# Minibinder variants against an AhpD family protein

The target was an alkylhydroperoxidase AhpD family core domain-containing protein from Alphaproteobacteria, or possibly one domain of it.

Target sequence: MRTLLASAGLALLLALATEPSVSAQEAPEWMKQTLPDQALKPHWDEQLAVMNPKGALDGKTKHLIGLAVAAQIPCAYCVYGHTKLAKAAGATDAQIKEAIATAALVRFNSTMLQGSDGGRDADSVFTLK

Its binding site was mostly helical, with aromatic and aliphatic side chains bordered by loops. The binder was an 83-residue minibinder.

Starting sequence: QPISFDDIYREAGDDIPEAARRLAAELLRRAEAVAGDPRLSMFLRAQAITVEMYLWYYLMGTVDLPPEEVVAVLRDILEDRFQ

At the start, binder helix 3 ran from the target's Tyr77 and Tyr80 toward its Trp30, Trp44 and Leu48. The following binder loop reached target Pro53, and helix 4 lay beside target Lys84 and Ala88. All structures and binding effects described here were computed, and none was measured. Each design was built from and compared with the incumbent, the best design up to that point. Changes always refer to binder positions.

## 1. M60R and I77R

Together, M60R and I77R were expected to weaken the complex greatly, and neither was kept. Binder Met60 had rested on target Leu48, while binder Ile77 had grazed target Tyr80 and Lys84. The variant could not be placed reliably on the target. Positive charges may have been unwelcome beside a leucine and a lysine, but the effects of the arginines were not separated.

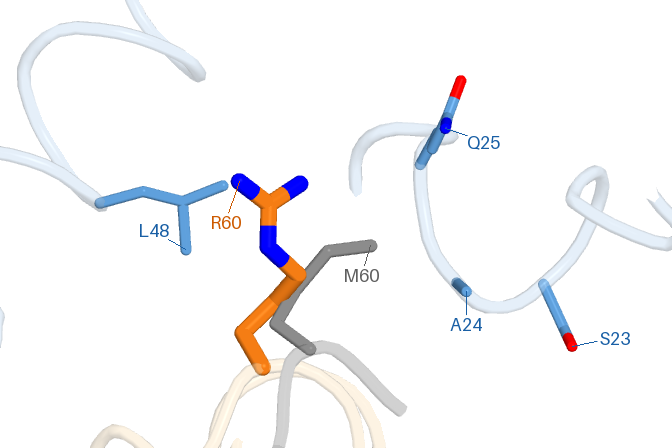
M60R with target Ser23, Ala24, Gln25 and Leu48, showing the old side chain in gray, the new one in orange and target residues in blue. Dashes in these pictures mark polar contacts in a single prediction; some don't hold up in repeat predictions, and the text doesn't count them.

## 2. T62F

The T62F variant was predicted to be a stronger binder and became the incumbent. In the loop after helix 3, threonine had touched only target Pro53. Phenylalanine retained that contact and also reached target Leu48, Met51 and Asn52. The larger ring probably covered a mostly nonpolar patch that threonine had left exposed.

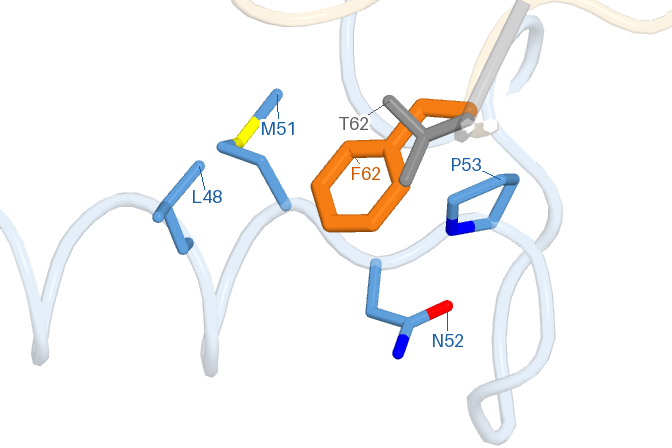
T62F with target Leu48, Met51, Asn52 and Pro53.

## 3. T50V

After T50V, the binder was predicted to bind more loosely, so threonine stayed. In the middle of helix 3, binder Thr50 had sat against target Tyr80, Gly81 and Leu85. Valine exchanged the Leu85 contact for one with target Lys84, and binder Phe43 came off target Tyr80. Threonine and valine are similar in size, so the lost hydroxyl or a small shift in packing may have mattered.

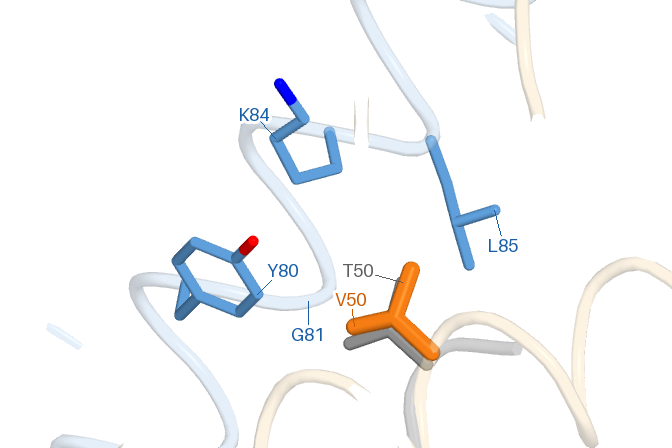
T50V with target Tyr80, Gly81, Lys84 and Leu85.

## 4. T50W

The complex with the T50W variant was modelled as less tight than the incumbent's, and the change was dropped. Tryptophan kept threonine's partners and added target Lys84. Binder Gln47 gained a hydrogen bond to target Tyr80, while binder Asp80 stopped packing against that ring. A position facing target Gly81, where helices can approach closely, may have had little room for bulk.

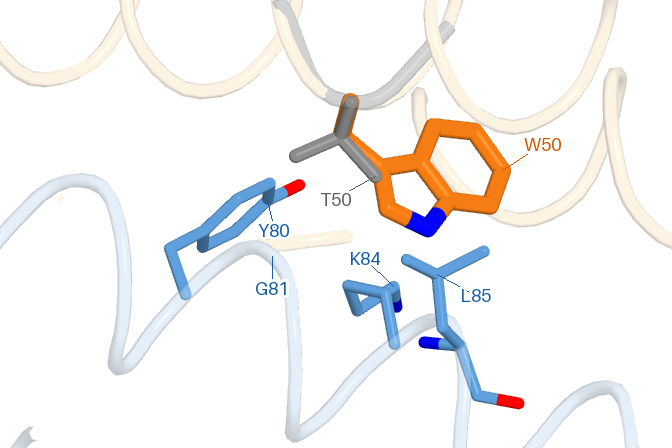
T50W with target Tyr80, Gly81, Lys84 and Leu85.

## 5. L28Y and W56G

With L28Y and W56G in place, the design was predicted to outperform the incumbent, and both were carried forward. Binder Trp56 had covered target Glu26, Ala27, Pro28 and Trp44, whereas glycine only skimmed target Gln25, Trp44 and Leu48. In binder helix 2, Tyr28 brushed target Trp30, where leucine had made no lasting contact. Target Pro28 switched partners from binder Met53 to Glu52. These contacts did not readily explain the gain, and neither change was tested alone.

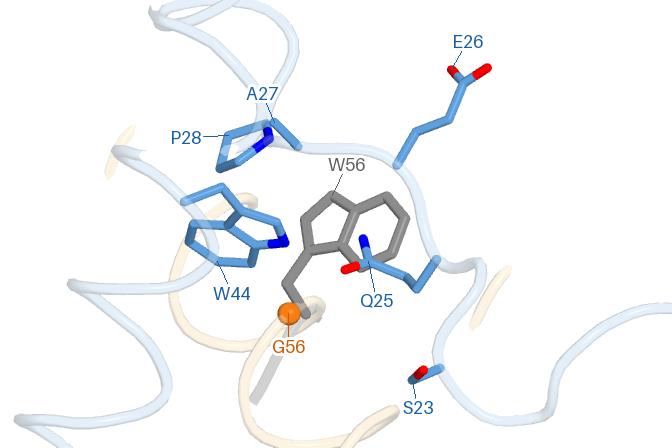
W56G with target Ser23, Gln25, Glu26, Ala27, Pro28 and Trp44.

## 6. D80L

D80L made no appreciable difference to predicted binding and was not adopted. Aspartate, in the binder's closing loop, had formed a salt bridge with target Lys84 and had both packed against and hydrogen-bonded to target Tyr80. Leucine held none of these contacts. New hydrogen bonds involving backbone atoms, from binder Asp76 to target Lys84 and binder Ile77 to target Tyr80, may have compensated.

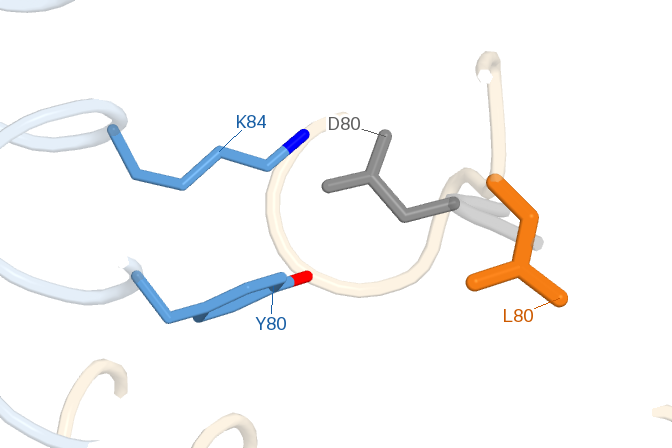
D80L with target Tyr80 and Lys84.

## 7. M60A

M60A was expected to leave the strength of the complex about unchanged, and the incumbent stood. Alanine still reached target Leu48, suggesting that methionine's length was unnecessary. Among shifts elsewhere, binder Gln47 replaced binder Asp80 as the hydrogen-bond partner of target Tyr80, and binder Met53 regained target Pro28.

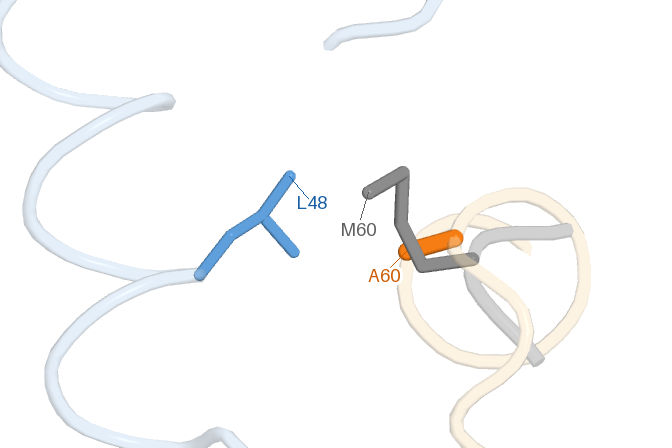
M60A with target Leu48.

## 8. L65M

As a variant of the incumbent, L65M was computed to be about equally effective and was set aside. Leucine and methionine alike made only glancing contact with target Ala88 from this binder loop, consistent with a conservative exchange at the rim of the interface.

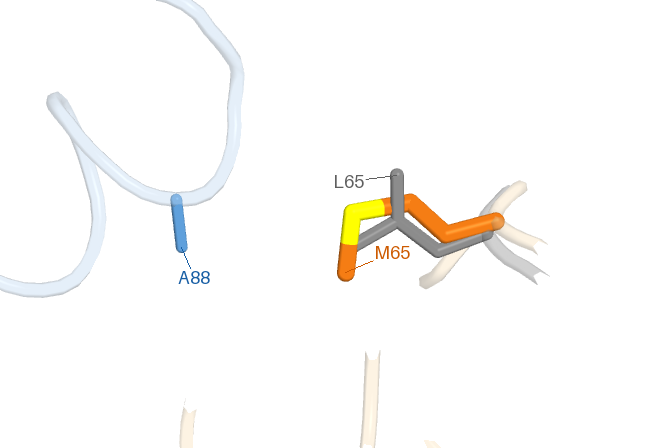
L65M with target Ala88.

## 9. R45F and M60F

After R45F and M60F, the binder was expected to bind much as before, and neither was retained. Binder Phe45 settled against target Tyr77, which arginine had only brushed, and binder Phe60 kept methionine's contact with target Leu48. Binder Asp80 lost its hold on target Tyr80 and Lys84, which gained hydrogen bonds from other binder residues. The added aromatic surface brought no evident net benefit.

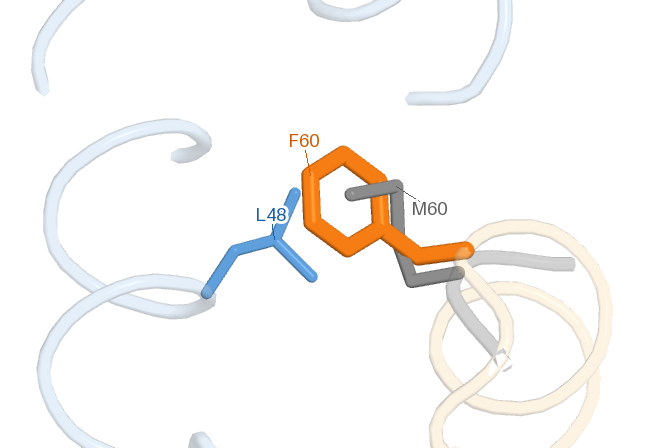
M60F with target Leu48.

## 10. M53L and L65F

The variant carrying M53L and L65F was predicted to form a looser complex, so the incumbent remained. Binder Met53 had nestled among target Trp30, Met31, Trp44 and Gln47, but leucine reached only Trp44. Binder Phe65 pressed more fully on target Ala88, and binder Arg45 gained a hydrogen bond to target Tyr77. Shorter, branched leucine may have filled the pocket less well, although this design did not isolate that effect.

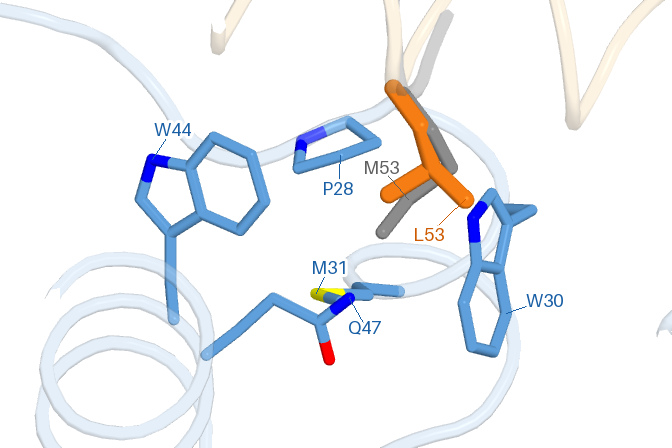
M53L with target Pro28, Trp30, Met31, Trp44 and Gln47.

## 11. A46F

A46F left the incumbent as the better predicted binder and was discarded. In helix 3, alanine had fitted against target Tyr77 and Tyr80. Phenylalanine touched both and added target Ala76. Contact loss therefore did not explain the result, but the ring may have crowded a space suited to a methyl group.

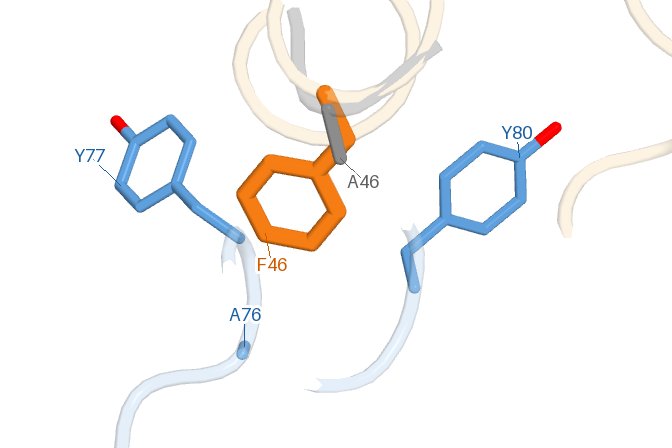
A46F with target Ala76, Tyr77 and Tyr80.

## 12. L65Y

L65Y left modelled binding essentially the same, and leucine was kept. Tyrosine lay against target Ala88 and hydrogen-bonded to its backbone, where leucine had scarcely made contact. At the rim, such a bond may do little more than replace one to water.

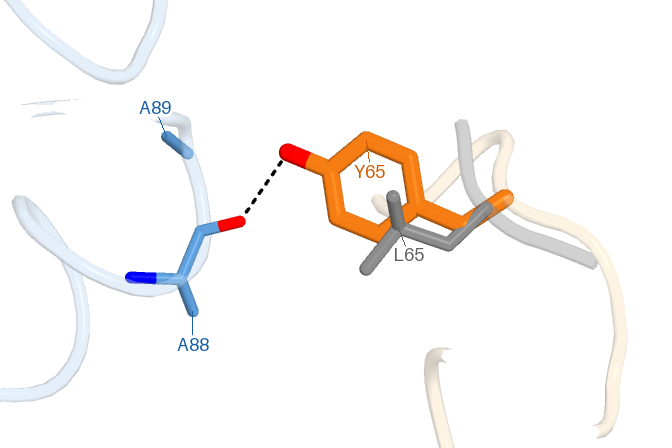
L65Y with target Ala88 and Ala89.

## 13. E52V and M53Q

E52V with M53Q was expected to weaken the complex severely, and both were rejected. Binder Glu52 had lain against target Pro28 and Glu29 and hydrogen-bonded to the backbone of target Glu29 and Trp30, while binder Met53 had occupied the neighbouring pocket. No dependable binding arrangement emerged for the variant. Valine cannot make side-chain hydrogen bonds, and glutamine is polar for a tryptophan-lined pocket, so either or both could have contributed.

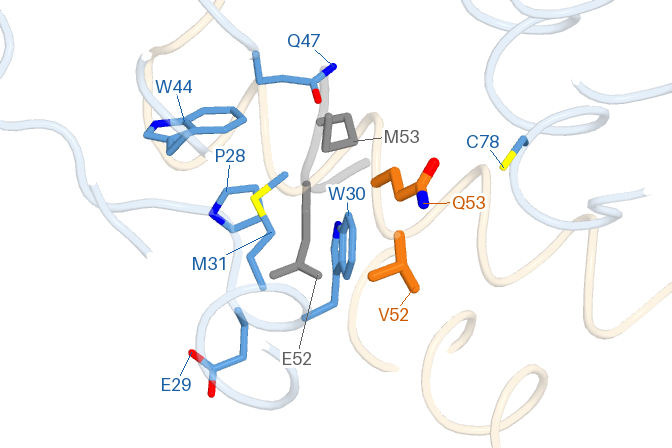
E52V and M53Q laid onto the earlier design's pose, with target Pro28, Glu29, Trp30, Met31, Trp44, Gln47 and Cys78.

## 14. E52N and F62N

The design combining E52N and F62N was a weaker binder in the prediction and went no further. Binder Asn52 preserved the hydrogen bonds to the backbone of target Glu29 and Trp30. Binder Asn62 kept target Pro53 and hydrogen-bonded to the backbone of target Leu48, but gave up the ring's packing on Leu48, Met51 and Asn52 of the target. That loss fitted the lesson of design 2, though removing the charge at binder position 52 might also have mattered.

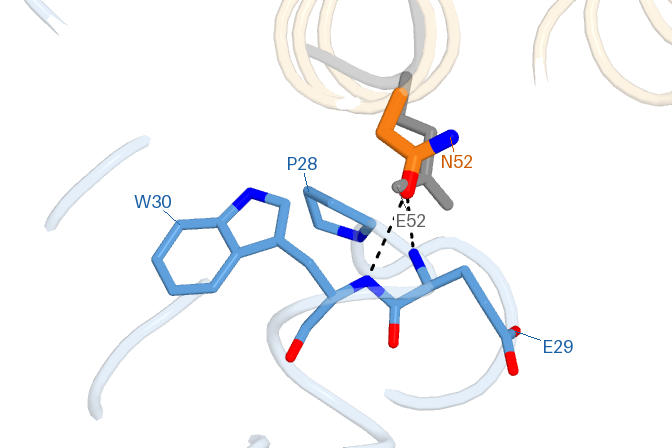
E52N with target Pro28, Glu29 and Trp30.

## 15. F43I

After F43I, predicted affinity stayed about level, and the incumbent was unchanged. Phenylalanine, early in helix 3, had leaned on target Tyr80, while isoleucine found no consistent partner. That tyrosine also lost contact with binder Thr50 and Asp80, but gained hydrogen bonds with binder Gln47 and Ile77, which perhaps offset the losses.

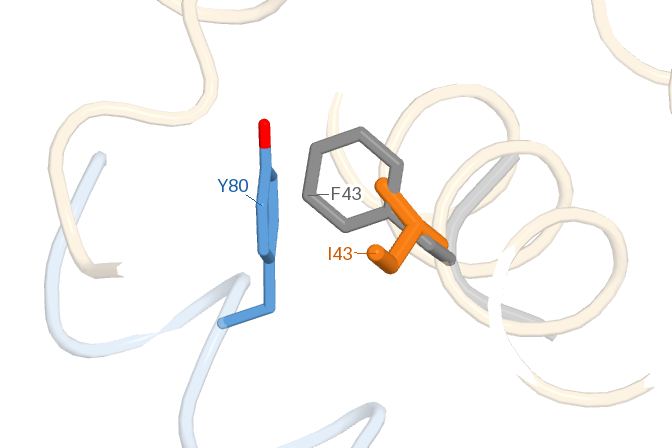
F43I with target Tyr80.

## 16. L78A

The complex with the L78A variant was modelled as tighter, making this design the incumbent. Neither leucine nor alanine at this helix 4 position had any sustained contact with the target, so the contacts did not explain the gain. An indirect effect on how the binder's helices packed together was possible.

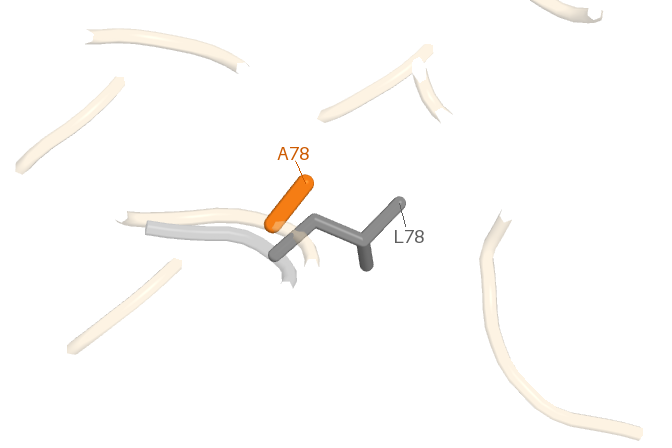
L78A, with no target residue near enough to be drawn.

## 17. Y57V

Against Y57V, the incumbent was predicted to remain by far the better binder, and tyrosine stayed. In helix 3, binder Tyr57 had hydrogen-bonded to target Gln47 and lain among target Leu48, Met51 and Leu85. Valine merely grazed Leu48 and was probably too short to span this space.

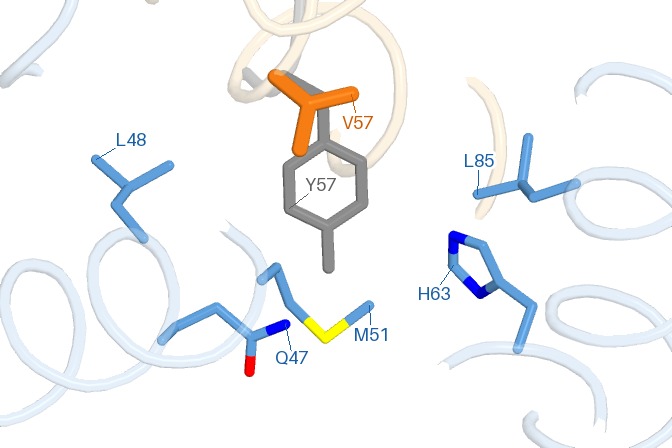
Y57V with target Gln47, Leu48, Met51, His63 and Leu85.

## 18. Y57E

Y57E made the binder perform about the same in the prediction and was not taken up. Glutamate lost tyrosine's contacts but hydrogen-bonded to target His63, while binder Met42 gained contact with target Ala76. Taken with design 17, this suggested that a ring was dispensable if the side chain could reach a polar partner.

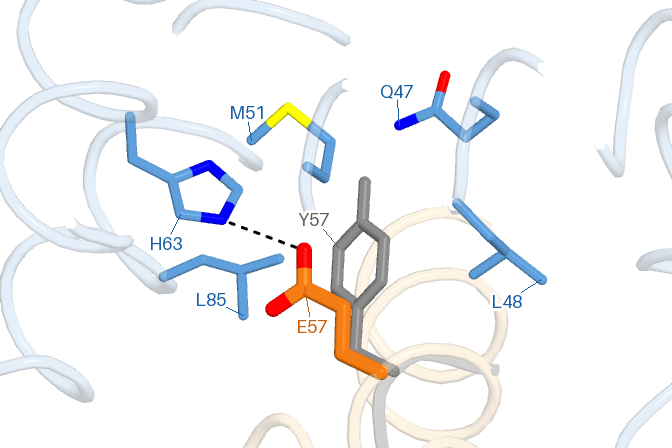
Y57E with target Gln47, Leu48, Met51, His63 and Leu85.

## 19. Y54F

Y54F was expected to leave the complex about as strong, and tyrosine was retained. Either ring rested on target Leu85 from helix 3, and binder Leu59 picked up a contact with target Gln25. The hydroxyl appeared to contribute little.

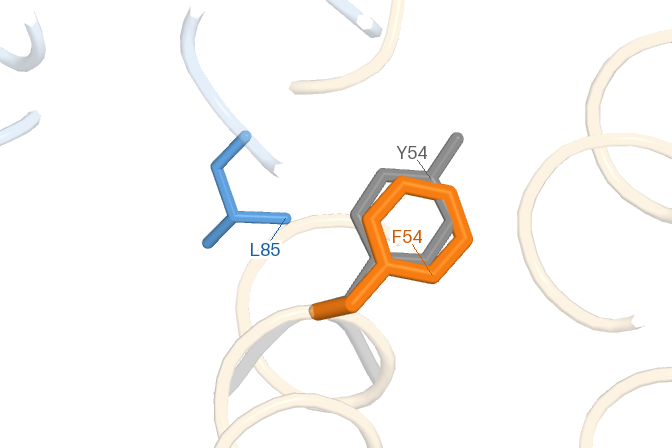
Y54F with target Leu85.

## The best design

Design 16 ranked highest, carrying L28Y, W56G, T62F and L78A. It was predicted to bind far better than the start, with a confidently modelled interface.

Final sequence: QPISFDDIYREAGDDIPEAARRLAAELYRRAEAVAGDPRLSMFLRAQAITVEMYLGYYLMGFVDLPPEEVVAVLRDIAEDRFQ

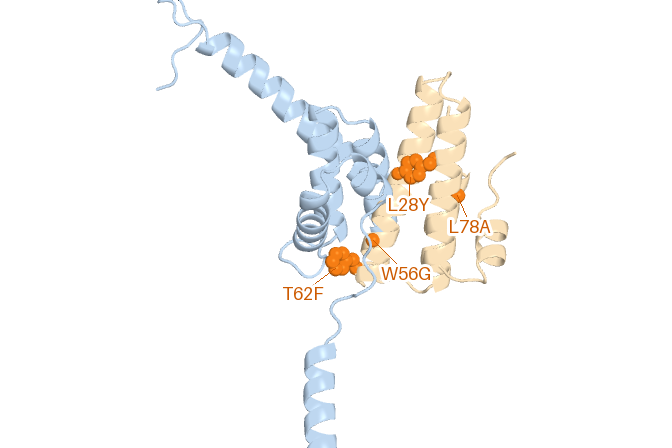
The final complex, with the target in pale blue, the binder in pale orange and side chains that differ from the start as orange spheres.

## What the target wanted from a binder

The predictions favored an interface carried by binder helix 3 and the following loop. Small residues, binder Ala46 and Thr50, suited the surface around target Tyr77, Tyr80 and Gly81. Binder Phe62 supplied nonpolar cover between target Leu48 and Pro53. Binder position 57 did best with reach and hydrogen bonding, from tyrosine or glutamate. The best designs also kept a hydrogen-bond acceptor at binder position 52 and flexible methionine at 53, although that evidence came from paired changes.

Binder positions 43, 54, 60, 65 and 80 tolerated the single changes tried. Binder Ala78 and the pairing of Tyr28 with Gly56 were favored for reasons the contacts left unclear.

The predictions argued against large rings at binder positions 46 and 50 and against valine at 50 or 57. They also disfavored arginines at 60 and 77 together, asparagines at 52 and 62 together, and both combinations that replaced binder Met53.